# Designing a minibinder against a flavodoxin

How does a binder meet a surface where charged and greasy side chains sit together? This site on flavodoxin from Neobacillus notoginsengisoli mixes lysines and arginines with acidic and hydrophobic residues across helices, strands and loops. Every structure here is predicted, and every binding outcome is computed from those structures rather than measured.

Target: MGLMNYNIAIIYTSVTGNTKDLAEHLCSCFEENGQFPILYDISKFPFSEIERFHVVIIATYTWGNGDIPASMQPLYDAFEQQNTKSIITGVAGTGDSFYPSFCGAVDAFRDMLYVKSTLAATLKIELAPQESDIPRCRLFAKSILKRLEKELFQKQLES

Starting 85-residue binder: MSKKSKKKRKKRRKRQKEALEFYEEIVDLLDEAEDAEEFKKLMEEFRKKHGWTKKELIEKHEKYKEYMAFLHAEKYFKQLKEEEQ

Predicted complex (target, then binder):
């Protein structure tokens, strides 16, 4: 058993269930690594507590012509307004590769999180997650935890 | 489902599997490396192991990054592209 249980939030918004399914698969992937994230519907996320998390994972669908959904705007704004640089982040999303702006909401969050956080990984899933997508979800979760461990080790060296 | 649609889905699944295999090795190298210079050396060994030119390595990254991305690997590929111009 590991010595640390990191504070990990997985925050999703979903209309048809595809993105919630993705968030649940990601939660399971972190559990395989001995971590127990809190899974939040965005409508229930405690934004005042965002700075307490070591890791924040965003699971989003894409609205319109590559935009983030309106429900996700408060989370986007929270990262822009709060002290979030040290939070390890990842962004995963669902979309339809038929359209030119496949998973554009992932790109929008990526660009902001690159500046406002310690962004580790992105993941784009076509429509509902399939069994064949699970290994990519596992790699996403593994890479985020490896990044967190390196960042924490570097902080220990500086103290 | 049309014959054309089935073929397109099969090609997309194959590319997703190729992207996974490509990035699994790279993520392991990111974990192994202590710094950016060691990561560059490990990536050169990885490239040679597969018999790829630097141009081929860049092309594979450009093709596969639509499916998933890893920030520290993105930095390496950006530098490699600049050096190969």
């Amino acid at each position: 058993m590991g010595l640390m249980n990191y504070n990990i939030a997985i925050i999703y918004t979903s209309v048809t269930g595809n993105t919630k399914d993705l968030a649940e698969h990601l939660c399971s992937c972190f559990e395989e690594n001995g971590q127990f994230p809190i899974l939040y519907d965005i409508s229930k996320f405690p934004f005042s507590e965002i700075e307490r998390f070591h890791v924040v994972i965003i699971a989003t669908y894409t609205w319109g012509n590559g935009d983030i959904p309106a429900s996700m705007q408060p989370l986007y704004d929270a990262f822009e307004q709060q002290n979030t640089k040290s939070i390890i982040t990842g962004v995963a999303g669902t979309g339809d590769s038929f359209y030119p702006s496949f998973c554009g909401a992932v790109d929008a969050f990526r660009d902001m999180l690159y500046v406002k956080s310690t962004l580790a990984a992105t993941l784009k899933i076509e429509l509902a997650p399939q069994e064949s997508d699970i290994p990519r979800c596992r790699l996403f979760a593994k890479s985020i935890l490896k990044r967190l461990e390196k960042e924490l080790f570097q902080k220990q060296l500086e103290s | 489902m049309s014959k054309k649609s089935k073929k397109k889905r099969k090609k997309r699944r194959k590319r997703q599997k190729e992207a996974l295999e490509f990035y699994e090795e790279i993520v392991d190298l990111l974990d192994e490396a202590e710094d950016a210079e060691e990561f560059k050396k490990l990536m050169e060994e990885f490239r040679k192991k597969h018999g790829w030119t630097k141009k081929e390595l860049i092309e594979k990254h450009e093709k596969y990054k639509e499916y998933m991305a890893f920030l520290h690997a993105e930095k390496y590929f950006k530098q490699l592209k600049e050096e190969e111009q």

Each round alters the best design so far and is compared with it; only improvements carry forward. Changes are always in the binder, and three-letter names denote target residues unless marked otherwise.

## Round 1

Problem: Arginine 12 goes to lysine, tyrosine 67 to aspartate and methionine 68 to glutamate. The arginine hydrogen-bonds to Ser97, the tyrosine's backbone bonds to Lys124 and Arg136, and the methionine, in a loop, lies against Leu123, Arg136 and Leu139. Is this affinity-enhancing, affinity-reducing or neutral?

Solution: Affinity-reducing, by prediction. The lysine meets Phe102, and the aspartate keeps only the Lys124 bond. The glutamate pairs with Arg136 but leaves Leu139. Lost hydrophobic contact may be responsible, though no change is isolated.

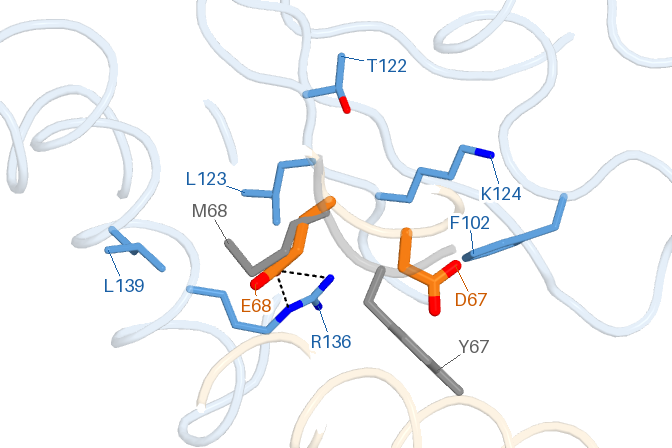
Methionine 68 to glutamate and tyrosine 67 to aspartate near Leu123, Lys124 and Arg136, with old side chains gray, new ones orange and target residues blue. Only one of the repeated predictions is pictured each time, with dashes for its possible hydrogen bonds; the text follows the consensus of the predictions, so the two can differ.

## Round 2

Problem: Leucine 71, in helix 4, touches Tyr114, Leu119 and Ala120, bonding to Ala120 backbone to backbone. Is changing it to aspartate a gain or a loss?

Solution: A predicted gain, and it carries forward. Aspartate gives up Leu119, keeps the rest and forms a salt bridge with Arg147. That pairing probably outweighs the lost packing and a lost bridge from binder Glu66 to Lys124.

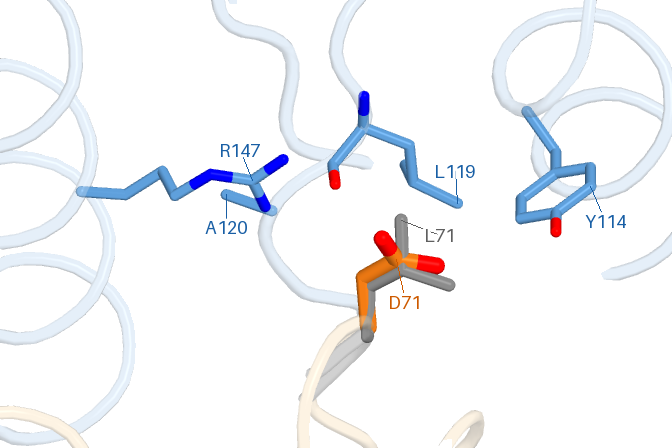
Leucine 71 to aspartate beside Tyr114, Ala120 and Arg147.

## Round 3

Problem: Glutamine 16, in helix 1, rests against Arg136. Is changing it to glutamate better, worse or a tie?

Solution: A computed tie. Glutamate bridges to Arg136 but sits near the acidic Glu126 and Asp133, so attraction and repulsion may cancel.

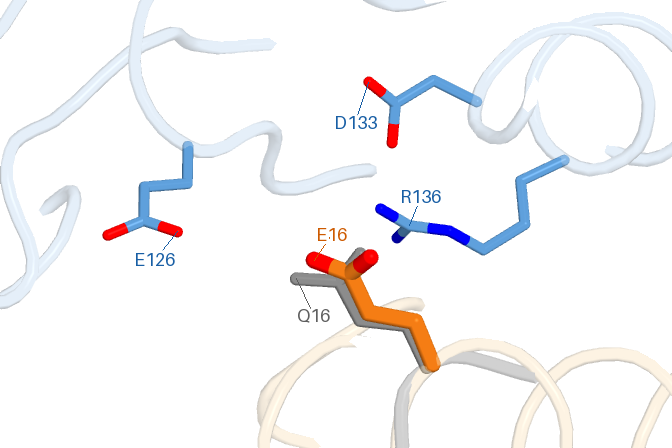
Glutamine 16 to glutamate among Glu126, Asp133 and Arg136.

## Round 4

Problem: Arginine 13 goes to leucine, leucine 30 to lysine and aspartate 71 to asparagine. In helix 1, the arginine pairs with Asp133 and the leucine's backbone bonds to Lys150; the aspartate pairs with Arg147. What happens to the interaction?

Solution: It is predicted to loosen greatly. Both salt bridges vanish, although asparagine reaches Leu119. Lysine keeps the backbone bond but brings positive charge near Lys150. These electrostatic costs probably accumulate.

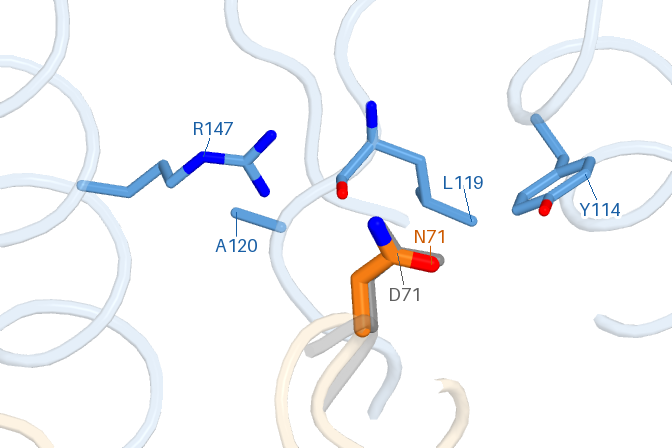
Aspartate 71 to asparagine near Tyr114, Leu119 and Arg147.

## Round 5

Problem: Lysine 81, in helix 4, makes no lasting target contact. How does changing it to glutamate compare with the best design so far?

Solution: It is expected to match. Glutamate also stays clear of the target, which probably explains why reversing the charge matters little.

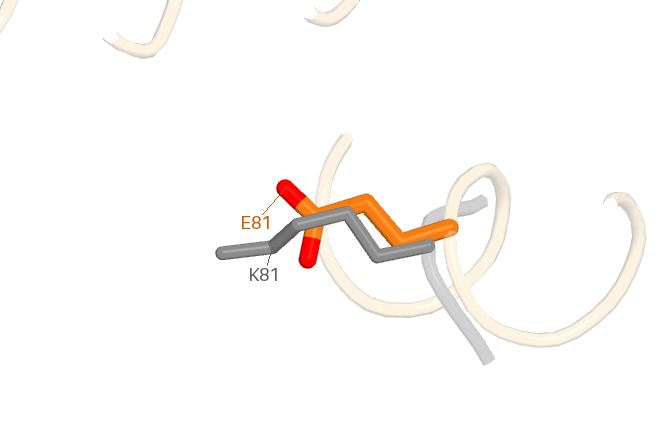
Lysine 81 to glutamate, with no target residue close enough to draw.

## Round 6

Problem: Lysine 8, in helix 1, grazes Ser97. Would changing it to phenylalanine enhance affinity, reduce it or be neutral?

Solution: Neutral, as modelled. The ring settles against Ser97 and Phe98, but covering this target loop apparently adds little.

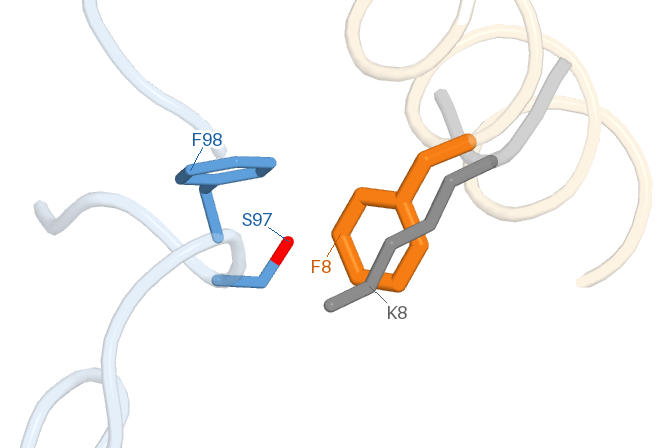
Lysine 8 to phenylalanine beside Ser97 and Phe98.

## Round 7

Problem: Tyrosine 67 goes to aspartate, alanine 69 to tryptophan and histidine 72 to valine. The tyrosine's backbone bonds to Lys124 and Arg136, the alanine's to Thr122, and the histidine hydrogen-bonds to Arg147. Gain or loss?

Solution: Seemingly neither; a predicted wash. Tryptophan spreads over Tyr114 and Leu119 through Thr122, while aspartate loses the Arg136 bond and valine only brushes Arg147. New packing may offset lost bonds.

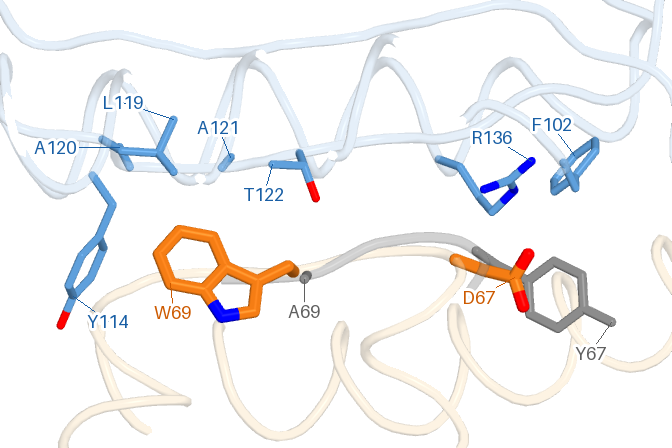
Alanine 69 to tryptophan and tyrosine 67 to aspartate near Tyr114, Thr122 and Arg136.

## Round 8

Problem: Tyrosine 67, in helix 3, holds Lys124 and Arg136 through its backbone. Is changing it to tryptophan better, worse or a tie?

Solution: A predicted tie. The larger ring reaches Phe102 and both bonds persist, suggesting that the backbone matters more here than ring size.

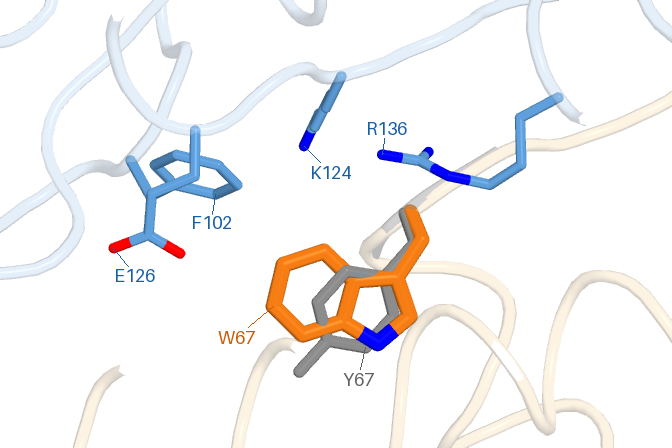
Tyrosine 67 to tryptophan near Phe102, Lys124 and Arg136.

## Round 9

Problem: Glutamine 16 goes to glutamate, alanine 69 to phenylalanine and aspartate 71 to proline. The glutamine touches Arg136, the alanine bonds to Thr122's backbone, and the aspartate engages Tyr114, Ala120 and Arg147. What does this do to the interaction?

Solution: It is predicted to tighten, and all three changes carry forward. Glutamate pairs with Arg136, and phenylalanine lies against Arg110 and Thr122. Proline touches Tyr114, Leu119 and Ala120 but, lacking charge and an amide hydrogen, loses the Arg147 bridge and Ala120 bond. Binder Glu66 regains its bridge to Lys124.

The glutamate alone was neutral, so added packing or proline's rigidity may explain the gain, though neither is isolated.

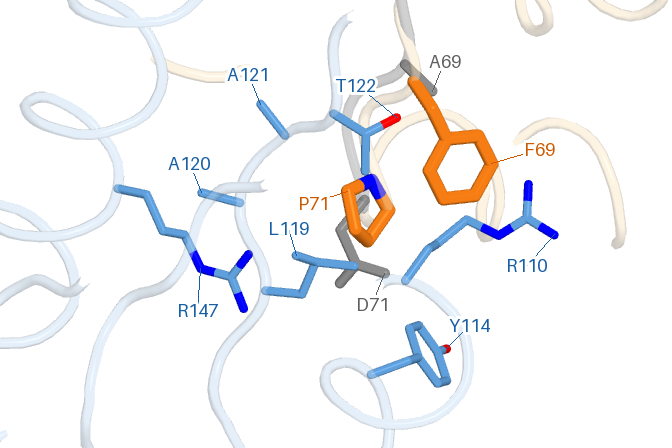
Aspartate 71 to proline and alanine 69 to phenylalanine near Arg110, Tyr114 and Thr122.

## Round 10

Problem: Glutamate 34, in a loop, skims Lys150. How does changing it to aspartate compare with the best design so far?

Solution: It probably matches, the prediction says. The shorter acid loses a contact that was likely too faint to matter. Binder Asp28 switches partners from Lys142 to Lys146.

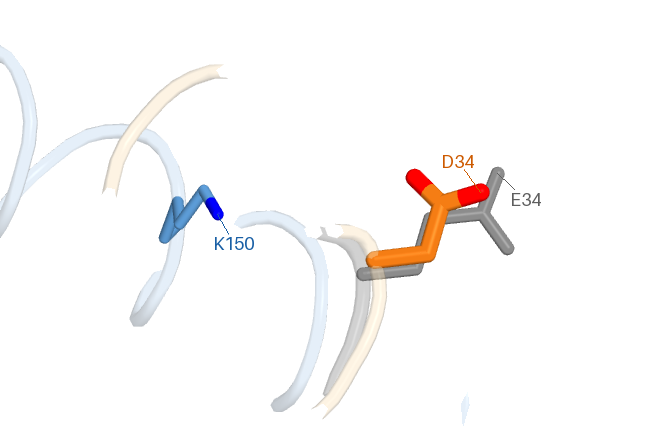
Glutamate 34 to aspartate near Lys150.

## Round 11

Problem: Glutamate 66, in helix 3, forms a salt bridge with Lys124. Is changing it to glutamine affinity-enhancing, affinity-reducing or neutral?

Solution: Computed as neutral. Glutamine hardly reaches Lys124, while binder Asp28 gains a bridge to Lys146. The lost pair seems either dispensable or compensated.

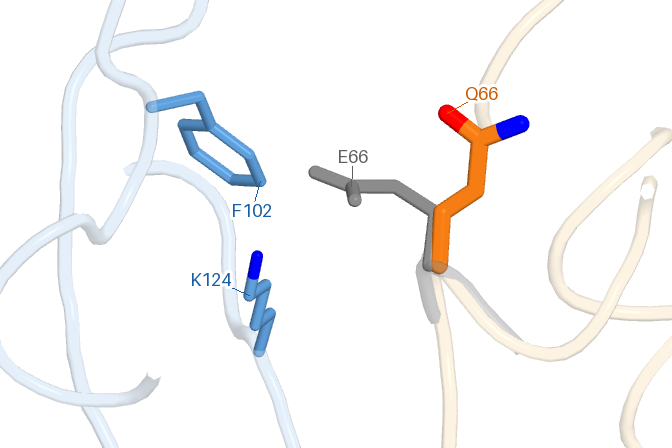
Glutamate 66 to glutamine beside Phe102 and Lys124.

## Round 12

Problem: Valine 27 goes to tyrosine, glutamate 66 to serine and phenylalanine 69 to methionine. The valine, in helix 1, touches Leu139 and Ser143, the glutamate pairs with Lys124, and the phenylalanine meets Arg110 and Thr122. Does binding gain or lose?

Solution: A large predicted loss. Tyrosine adds contact with Lys142, serine loses the salt bridge, and methionine stops packing against Thr122. Binder Asp28, Asp31 and His72 lose polar links to Lys142, Lys150 and Arg147, respectively. The bulky tyrosine may disturb the fit along this target helix, but it is not tested alone.

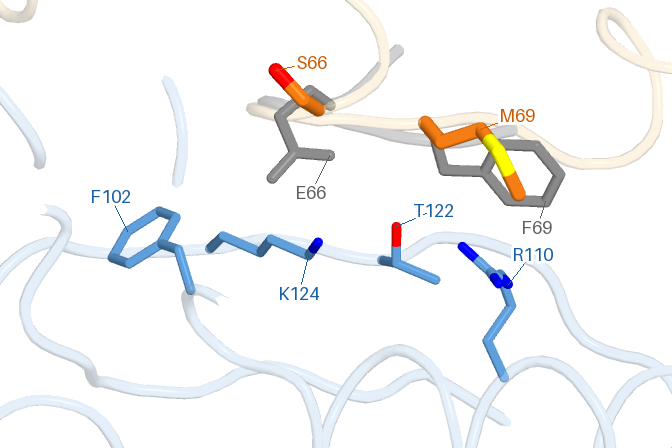
Phenylalanine 69 to methionine and glutamate 66 to serine near Arg110, Thr122 and Lys124.

## Round 13

Problem: Arginine 12, in helix 1, now leans on Phe102 and Glu126. Is changing it to valine better, worse or a tie?

Solution: A modelled tie. Valine only grazes Ser97 and Glu126, so the arginine's longer reach apparently contributes little.

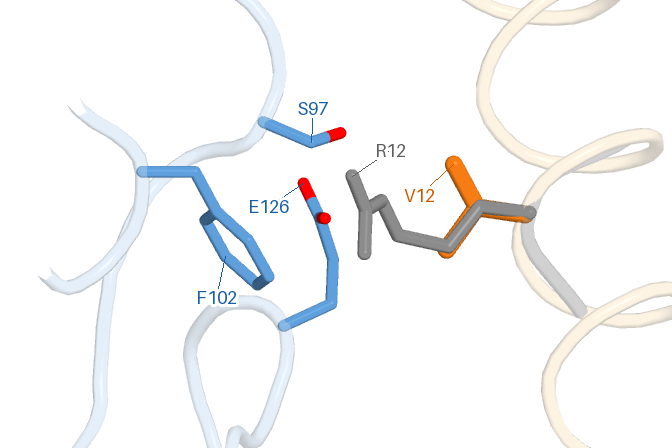
Arginine 12 to valine near Ser97, Phe102 and Glu126.

## Round 14

Problem: Glutamate 24, in helix 1, lies against Leu139. What does changing it to lysine do to the interaction?

Solution: Nothing notable; it is predicted to hold. Lysine touches Leu139 only lightly. Neither residue forms a salt bridge to the target, which may explain the tolerance.

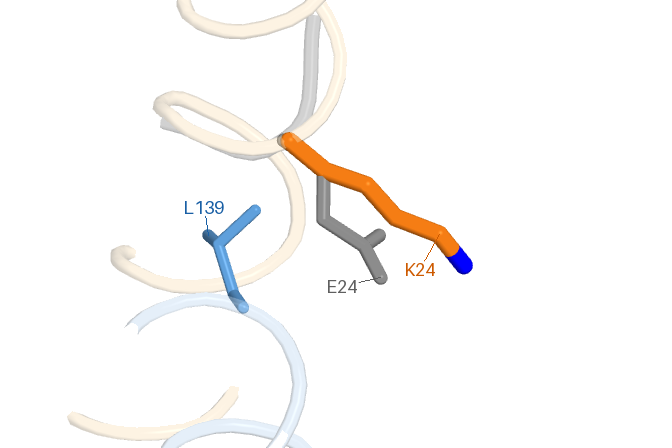
Glutamate 24 to lysine beside Leu139.

## Round 15

Problem: Phenylalanine 69, in the loop, rests on Arg110 and Thr122. How does changing it to glutamate compare with the best design so far?

Solution: It is expected to match. Glutamate keeps the backbone pairing, adds hydrogen bonds to Thr122 and bridges to Arg110, though it approaches the acidic Asp107. Polar contacts may substitute for the ring's packing.

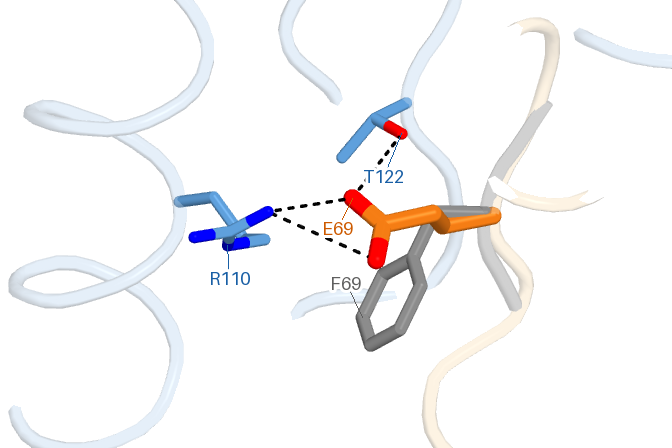
Phenylalanine 69 to glutamate beside Arg110 and Thr122.

## Round 16

Problem: Arginine 12, still against Phe102 and Glu126, goes to glutamine. Is affinity enhanced, reduced or unchanged?

Solution: Unchanged, by prediction. Glutamine makes glancing contact with Ser97, Phe102 and Glu126, again suggesting that this position needs no positive charge.

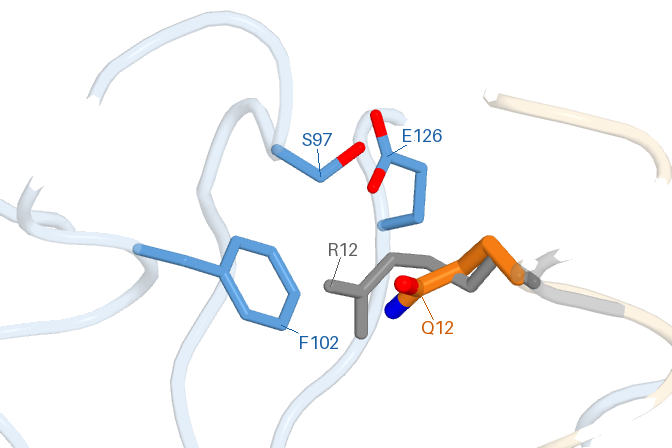
Arginine 12 to glutamine near Ser97, Phe102 and Glu126.

## Round 17

Problem: Tyrosine 67 goes to tryptophan, methionine 68 to glutamine and histidine 72 to aspartate. The tyrosine's backbone bonds to Lys124 and Arg136, the methionine nestles among Leu123, Arg136, Leu139 and Phe140, and the histidine bonds to Arg147. Gain or loss?

Solution: Seemingly a loss, as computed. Tryptophan, neutral alone earlier, reaches Phe102, and aspartate pairs with Arg147. Glutamine bonds to Arg136's backbone but leaves Leu139 and Phe140, while binder Arg13 loses its bridge to Asp133. As in round 1, a polar group in this hydrophobic patch is a plausible but unisolated cause.

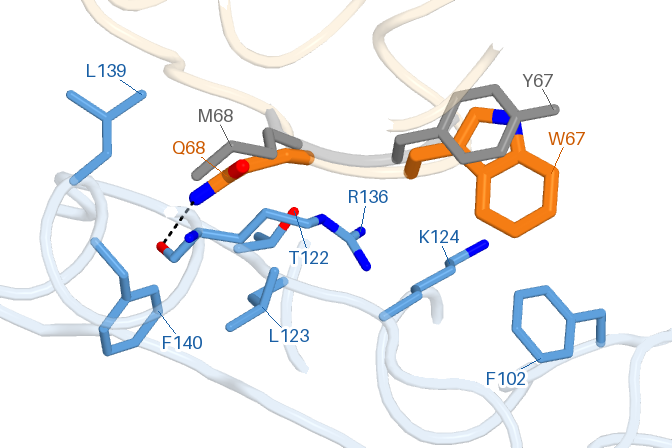
Methionine 68 to glutamine and tyrosine 67 to tryptophan near Phe102, Leu123, Leu139 and Phe140.

## What this target wants

The overall best design comes from round 9 and is predicted to bind far better than the start, with a confidently modelled interface. Its net changes are glutamine 16 to glutamate, alanine 69 to phenylalanine and leucine 71 to proline.

Final binder: MSKKSKKKRKKRRKREKEALEFYEEIVDLLDEAEDAEEFKKLMEEFRKKHGWTKKELIEKHEKYKEYMFFPHAEKYFKQLKEEEQ

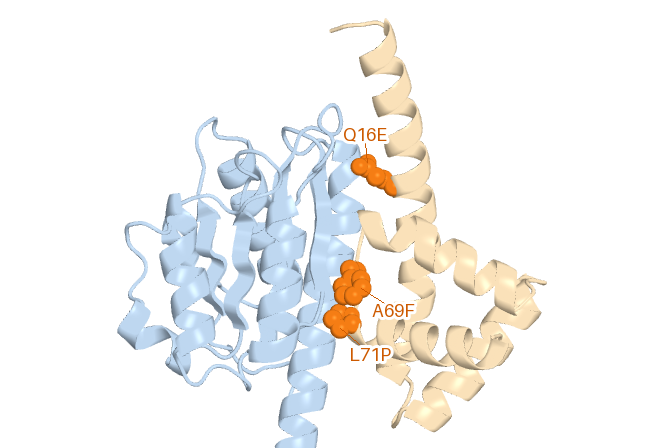
The final complex, with the target pale blue, the binder pale orange and side chains that differ from the start as orange spheres.

The predictions favor a hydrophobic center, with binder Leu20, Val27, Met68 and Phe70 around target Leu139, beside backbone bonds from binder positions 67 and 69 to the target strand. Position 69 accepts either phenylalanine or glutamate. At position 71, aspartate improves on leucine, and proline serves in the best combination.

Around this center, the favored design offers complementary polar groups: binder Glu16, Asp28, Asp31 and His72 face target Arg136, Lys142, Lys146 and Arg147, and binder Arg13 meets target Asp133. Binder positions 8, 12, 24, 34 and 81 tolerate the single changes tried.

The predictions argue against polar replacements at binder position 68, bulk at 27, and removing several salt bridges while adding positive charge near target Lys150, although each warning rests on changes made in combination.